Researcher: The target is a DUF1653 domain-containing protein from Succinivibrio: MTRPEPLNGEIFKHFKNNYYHIICVGHHSETEERMVVYERISKDDYLKDGSVIPVMEPCIRPLEMFMSEVDHQKYPDVEQKYRFERI

The starting antibody Fv, numbered sequentially along each chain, is: VH: QVQLQQSRAELARPGASVKMSCKASGYTFTRVGIQWVKQRPGQALEWIGYIFPGNDDTKNNQKFKDKATLTADKSSSTAYMQLSSLTSDDSAVYYCARLDLLHPYWGQGTTLTVSS VL: DIVLTQSPAILSVTPGDSVSLSCRASQSIDNYLHWYQQRSHESPRLLITYASDRKSGIPSRFSGNGSGTDFTLNINSVETEDFGMYFCQQDAQYPVTFGGGTKLEIK

Computed backbone of the complex, before any changes:
Amino acid sequence: MTRPEPLNGEIFKHFKNNYYHIICVGHHSETEERMVVYERISKDDYLKDGSVIPVMEPCIRPLEMFMSEVDHQKYPDVEQKYRFERI
Amino acid sequence: QVQLQQSRAELARPGASVKMSCKASGYTFTRVGIQWVKQRPGQALEWIGYIFPGNDDTKNNQKFKDKATLTADKSSSTAYMQLSSLTSDDSAVYYCARLDLLHPYWGQGTTLTVSS
Amino acid sequence: DIVLTQSPAILSVTPGDSVSLSCRASQSIDNYLHWYQQRSHESPRLLITYASDRKSGIPSRFSGNGSGTDFTLNINSVETEDFGMYFCQQDAQYPVTFGGGTKLEIK
Repeated sequence: MTRPEPLNGEIFKHFKNNYYHIICVGHHSETEERMVVYERISKDDYLKDGSVIPVMEPCIRPLEMFMSEVDHQKYPDVEQKYRFERI
Repeated sequence: QVQLQQSRAELARPGASVKMSCKASGYTFTRVGIQWVKQRPGQALEWIGYIFPGNDDTKNNQKFKDKATLTADKSSSTAYMQLSSLTSDDSAVYYCARLDLLHPYWGQGTTLTVSS
Repeated sequence: DIVLTQSPAILSVTPGDSVSLSCRASQSIDNYLHWYQQRSHESPRLLITYASDRKSGIPSRFSGNGSGTDFTLNINSVETEDFGMYFCQQDAQYPVTFGGGTKLEIK
């Protein structure tokens, strides 16, 4: 099954247990590659009451890489299937 | 405390339009999406779509493409849903809810009755 | 659209009974299946996310299992407050869809 693209405003958990907020999904103006813009948020505030508080400058990554699975050979103890899981 | 307060029950005639509201408080309105759901008595819930108030991005169920229009007003932290060309099939309870499964707050619902 | 089929439509039980509610998807949705409770005249209440993850504040008598197409909500030792409607919901694909519900009623 292929997961749908992230919606603006969704929260994803990275398998290293950081929480990320989706700002938008777009494309690279030169290469047309689909890109996701996202930002790390305060985990404690989000877990407490759902507050979305950015803690770092935004990150940009190819959508395909963002949606990819954990390399379980490199990370054998990680149970999470995808590098970023919608929460 | 997060709260979604929906507007009062509506009574409308066939062919009219109504606009119902969902006022958010207790969180940053522009950073969490709002979804809308229809519930007719004795029937399954139907997802109408969502809006992200930060940039007014929407994703709509195609079934409701020409029926429902989702908007948001950042200054009042209020999401709106307008229903057009009303028929008796539009009589239902309509809910707004945060698009967030960890903090899934729902409004209390707005009842729409369409009658001639 | 992904169709979710719930069975049975009505489940009549006595408080203290243990029950299982079924939800079947028309195609695989992995674990993107969530369970809601709705009491009369109330908004839906999220019980279980991702097939098996119980929400904070939900009593331990509620549990979920399954993946792919077949999912089950279990209620161990039904209490009087548990009577009402139960819906499954998927968000593996848009549009989001819901099952037709199972009514849990007192025998």

Modeller: All structures and binding outcomes here come from prediction rather than measurement.

Researcher: In the first round, which way does light-chain Asp91Gln move binding?

Modeller: Predicted binding improves greatly, so this becomes the parent. Asp91 has a salt bridge and a backbone hydrogen bond to target Arg86, which Gln only grazes. That loss hardly explains the gain, but the benefit may lie elsewhere: heavy-chain Arg31 now pairs with target Glu39, and light-chain Tyr32 hydrogen-bonds to target Glu85.

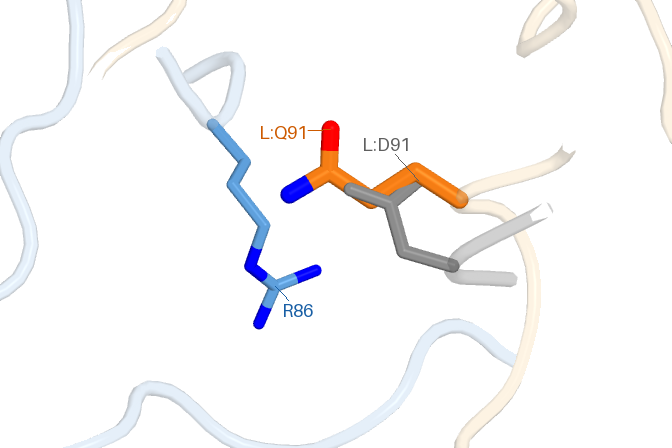
Light-chain Asp91Gln beside target Arg86, with the old side chain gray, the new one orange and the target blue. Only one of the repeated predictions is pictured each time, with dashes for its possible hydrogen bonds; the description keeps to bonds found in a majority of the models.

Researcher: Where does heavy-chain Arg31Trp stand against that parent?

Modeller: Far behind in the prediction. In CDR-H1, Arg31 lies against target Val52 and Pro54, pairs with Glu39 and hydrogen-bonds through its backbone to His21. With Trp, no reliable complex emerges; the rigid double ring may be too bulky here.

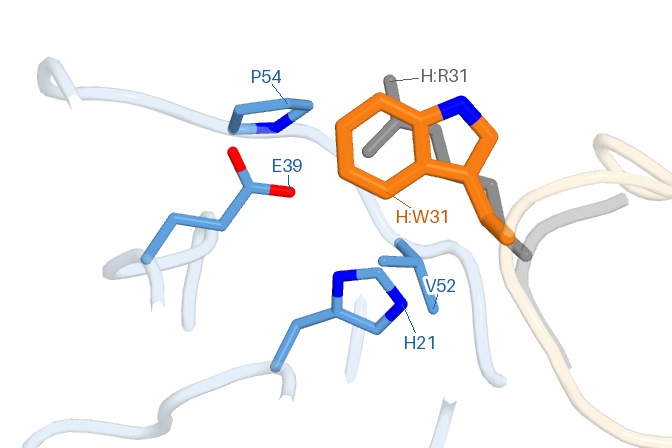
Heavy-chain Arg31Trp with target His21, Glu39, Val52 and Pro54.

Researcher: Imagine only light-chain Tyr94Val differs. How does affinity compare?

Modeller: It is expected to be much lower. Tyr94, in CDR-L3, covers target Pro4 and Leu7 and hydrogen-bonds to Glu10. The Val variant has no dependable placement, perhaps because a short, branched side chain cannot reach that patch.

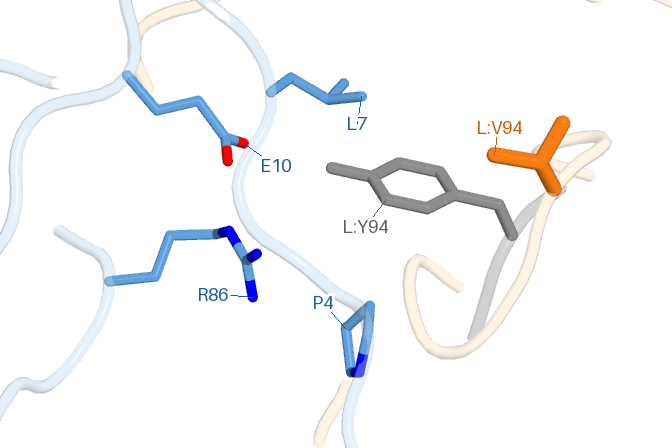
Light-chain Tyr94Val with target Pro4, Leu7, Glu10 and Arg86.

Researcher: What direction does light-chain Ala92Val take?

Modeller: Modelled binding deteriorates. Both residues touch target Met1, but light-chain Tyr32 loses target Arg3, and heavy-chain Asp57 and Asp100 lose contacts while others form. The extra bulk may nudge the antibody out of position.

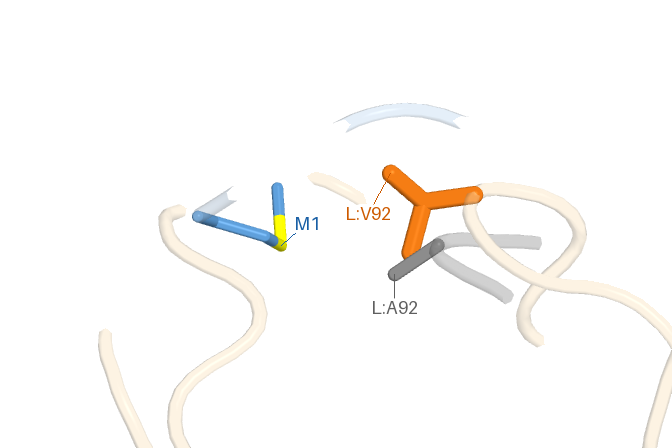
Light-chain Ala92Val beside target Met1.

Researcher: Where does light-chain Tyr94Glu rank?

Modeller: About level in predicted binding, so the parent stays. Glu keeps target Pro4 while giving up Leu7 and Glu10, and heavy-chain Arg31 regains a hydrogen bond to the target's Val52 backbone. Reach may matter more here than an aromatic ring.

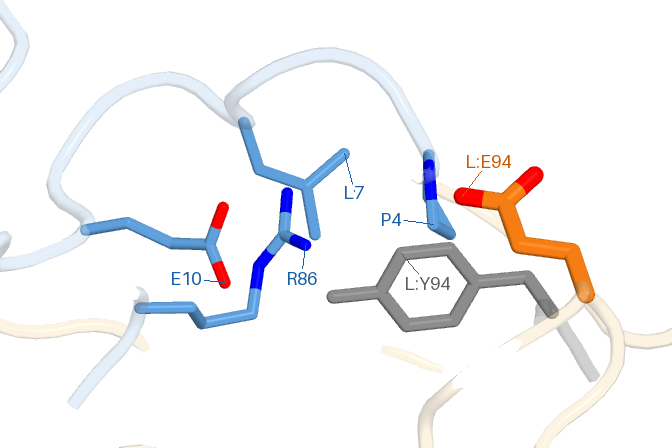
Light-chain Tyr94Glu with target Pro4, Leu7, Glu10 and Arg86.

Researcher: Suppose we take heavy-chain Gly54Leu.

Modeller: Computed affinity is much lower. Neither residue holds a steady target contact, though the bond from light-chain Tyr94 to target Glu10 disappears. Glycine permits unusual backbone angles, which CDR-H2 may need.

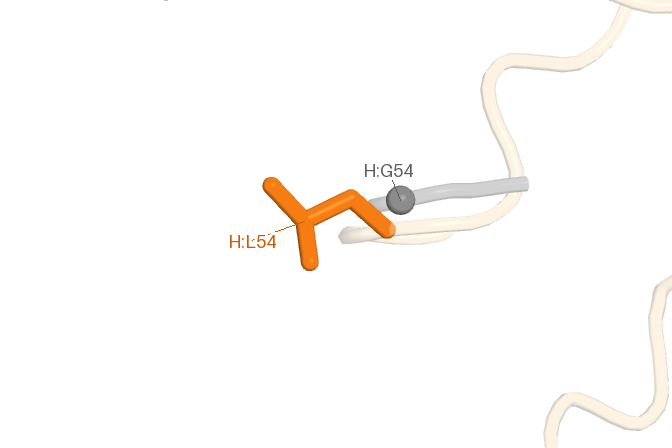
Heavy-chain Gly54Leu, with no target residue close enough to draw.

Researcher: How does binding shift with heavy-chain Leu101Tyr?

Modeller: Sharply downward, by prediction. Tyr keeps Leu's contact with target Ile87 and adds a backbone-to-backbone hydrogen bond, while light-chain Tyr50 also engages Ile87. These added contacts leave the decline unexplained.

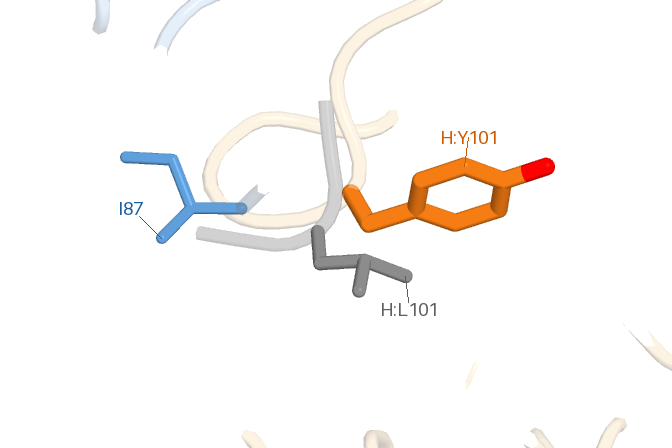
Heavy-chain Leu101Tyr beside target Ile87.

Researcher: Where does light-chain Tyr50Lys stand?

Modeller: Its predicted binding is far behind the parent's. Lys preserves this CDR-L2 position's hydrogen bond to the target's Arg86 backbone and adds a salt bridge to Glu85. Possibly the ring supports neighbouring loops in a way an exposed charge pair cannot replace.

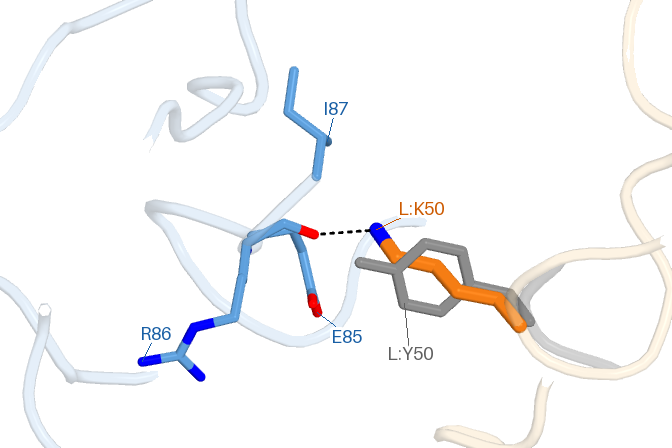
Light-chain Tyr50Lys with target Glu85, Arg86 and Ile87.

Researcher: Picture the parent with heavy-chain Arg98Lys.

Modeller: Expected affinity is much lower. Arg98, at the base of CDR-H3, hydrogen-bonds to the target's Gly50 backbone. Lys makes no lasting contact, and light-chain Tyr94 loses target Glu10. Charge alone seems insufficient without arginine's reach and multiple hydrogen-bond donors.

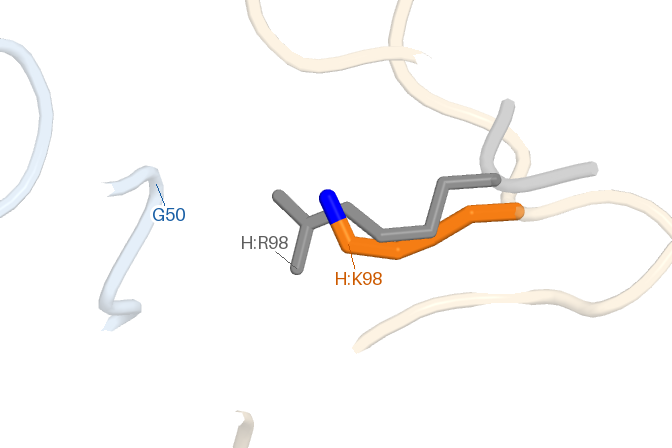
Heavy-chain Arg98Lys near target Gly50.

Researcher: Which way does heavy-chain Asp100Leu go?

Modeller: Predicted binding improves, making this the new parent. Asp both touches and hydrogen-bonds to target Tyr46; Leu keeps only the nonpolar contact, probably avoiding the cost of burying a charge. Heavy-chain Leu99 also reaches target Leu7, although heavy-chain Arg31 and Arg98 lose their bonds to target Glu39 and Gly50, respectively.

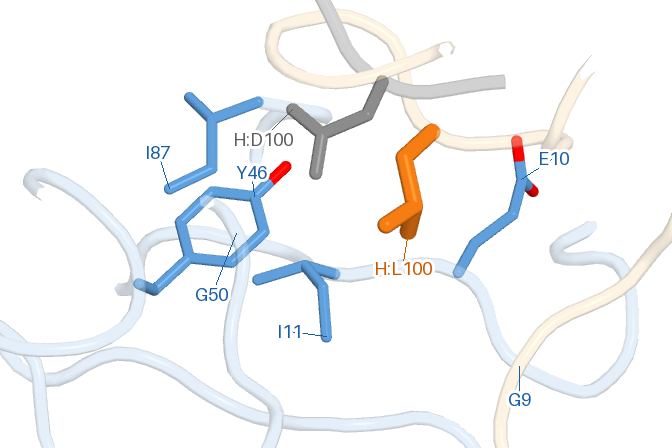
Heavy-chain Asp100Leu with target Gly9, Glu10, Ile11, Tyr46, Gly50 and Ile87.

Researcher: How does heavy-chain Phe52Asp rank against this parent?

Modeller: Far behind, as modelled. Phe52 in CDR-H2 rests on target Asn8 and Gly9, and Asp yields no trustworthy binding arrangement. A flat ring probably suits the backbone exposed at glycine better than a small charged group.

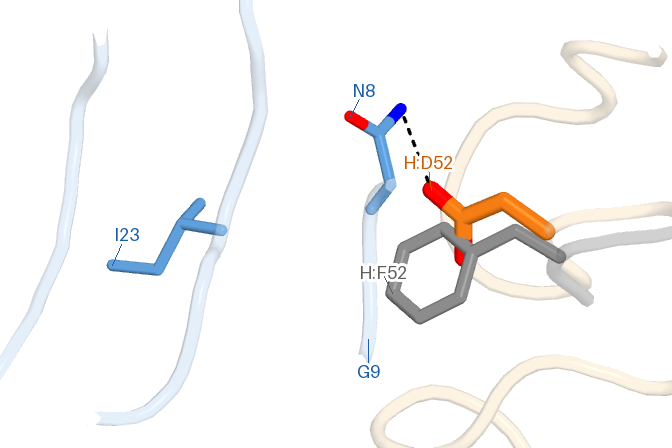
Heavy-chain Phe52Asp with target Asn8, Gly9 and Ile23.

Researcher: Imagine heavy-chain Arg98Gln instead.

Modeller: Predicted affinity is lower. Arg98 now only brushes target Asp49 and Gly50, yet with Gln that contact fades, and heavy-chain Lys59, Leu100 and Leu102 lose interactions with target Leu7, Tyr46 and Ile87, respectively. This suggests arginine also helps shape CDR-H3.

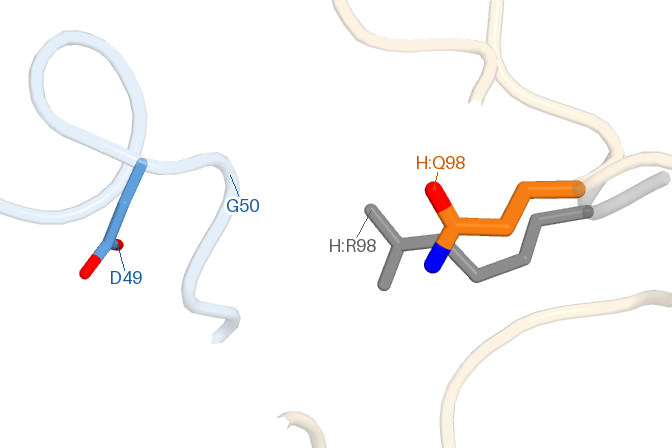
Heavy-chain Arg98Gln near target Asp49 and Gly50.

Researcher: What about heavy-chain Arg31Lys and Phe52Tyr together with light-chain Gln91Asp?

Modeller: Computed binding barely moves, and the parent stays. Lys retains target His21, Val52 and Pro54 and pairs with Glu39, Tyr still covers Asn8 and Gly9, and Asp restores the Arg86 salt bridge. Heavy-chain Leu102 loses its backbone bond to target Ile87. The individual effects could be cancelling.

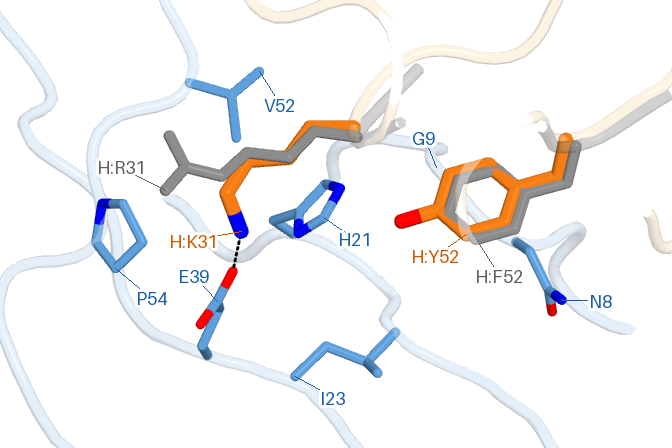
Heavy-chain Arg31Lys and Phe52Tyr with target Asn8, Gly9, His21, Ile23, Glu39, Val52 and Pro54.

Researcher: Where does heavy-chain Arg31Lys stand alone?

Modeller: Level with the parent in the prediction, and it is not kept. Lys holds target His21 and Val52 but loses Pro54 and the hydrogen bond to Val52. Arginine itself seems dispensable here.

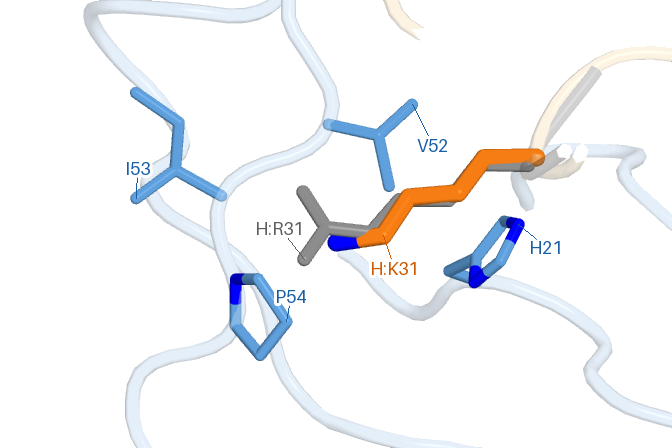
Heavy-chain Arg31Lys with target His21, Val52, Ile53 and Pro54.

Researcher: Suppose we combine heavy-chain Phe52Tyr and Leu100Ile with light-chain Ala92Gly.

Modeller: Expected affinity is comparable, so none is carried forward. Tyr keeps target Asn8 and Gly9, Ile touches Ile11 as well as Tyr46, and Gly largely lets go of Met1. These modest changes appear tolerated as a set.

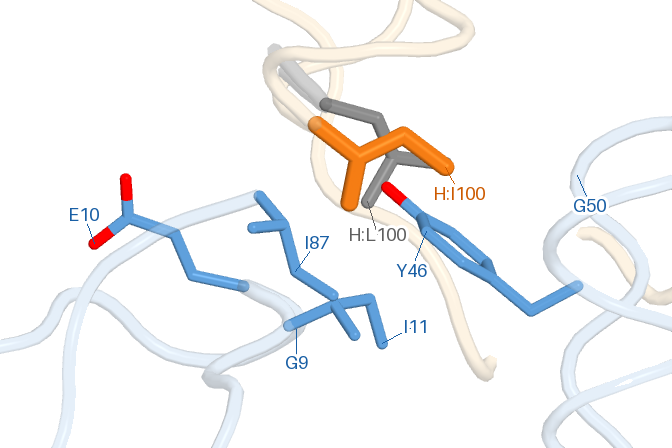
Heavy-chain Leu100Ile with target Gly9, Glu10, Ile11, Tyr46, Gly50 and Ile87.

Researcher: Does light-chain Ser28Asn shift binding?

Modeller: Predicted binding is about unchanged, and the parent remains. Both residues merely skim target Met1, as might be expected at the rim of the interface.

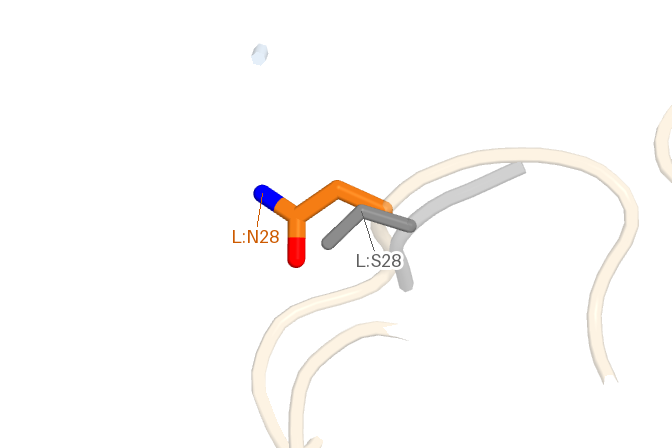
Light-chain Ser28Asn, with no target residue close enough to draw.

Researcher: Where do heavy-chain Arg31Tyr and Leu99Tyr with light-chain Gln91Asp stand?

Modeller: Ahead in predicted binding, and all three are kept. Tyr31 preserves contact with target His21, Val52 and Pro54. Tyr99 extends beyond target Leu7 to Glu10 and Arg86, and Asp91 again pairs with Arg86. Heavy-chain Arg98 gains a bond to the target's Asp49 backbone, while heavy-chain Asp57 loses one to Asn8. Broader coverage may help, but no single substitution can be credited.

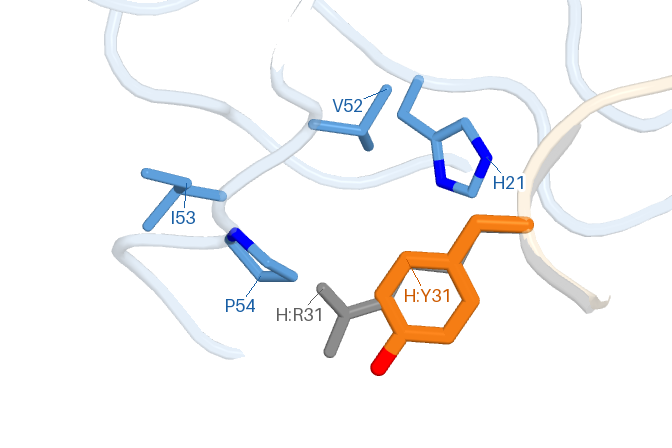
Heavy-chain Arg31Tyr with target His21, Val52, Ile53 and Pro54.

Researcher: Which design is best overall?

Modeller: That one, with a confidently modelled interface and far better predicted binding than the start. It carries heavy-chain Arg31Tyr, Leu99Tyr and Asp100Leu, with light-chain position 91 back at Asp: VH: QVQLQQSRAELARPGASVKMSCKASGYTFTYVGIQWVKQRPGQALEWIGYIFPGNDDTKNNQKFKDKATLTADKSSSTAYMQLSSLTSDDSAVYYCARYLLLHPYWGQGTTLTVSS VL: DIVLTQSPAILSVTPGDSVSLSCRASQSIDNYLHWYQQRSHESPRLLITYASDRKSGIPSRFSGNGSGTDFTLNINSVETEDFGMYFCQQDAQYPVTFGGGTKLEIK

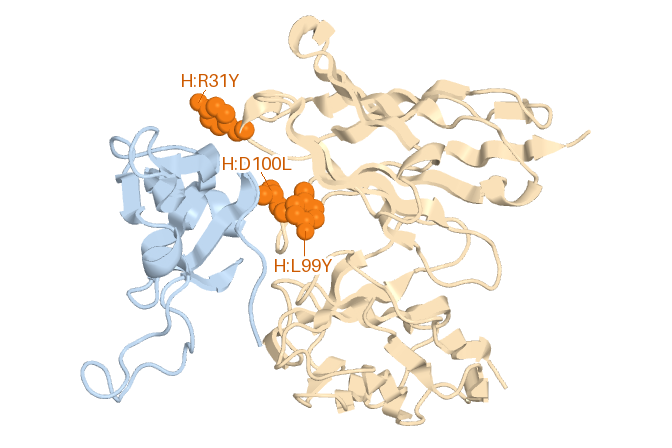
The final complex, with the target pale blue, the binder pale orange and side chains that differ from the start as orange spheres.

Researcher: What does this target want from a binder?

Modeller: The predictions favor nonpolar CDR-H3 side chains around target Tyr46 and Ile87, at heavy-chain positions 100 to 102, with heavy-chain His103 bonding to the adjacent target backbone and Arg98 retained. They favor a ring at heavy-chain 52 over target Asn8 and Gly9, and accept Arg, Lys or, in combination, Tyr at heavy-chain 31. Heavy-chain Tyr99 spans target Leu7, Glu10 and Arg86 in the best design.

On the light chain, they favor Tyr50 beside target Arg86, a small residue at 92 by Met1, and enough length at 94 to reach Pro4. Position 91 appears to depend on context: Gln wins at first, yet the best design has Asp.

They disfavor Trp31, Asp52, Leu54, Lys98, Gln98 and Tyr101 on the heavy chain, and Lys50, Val92 and Val94 on the light chain. An extra hydrogen bond or salt bridge does not by itself ensure better predicted binding.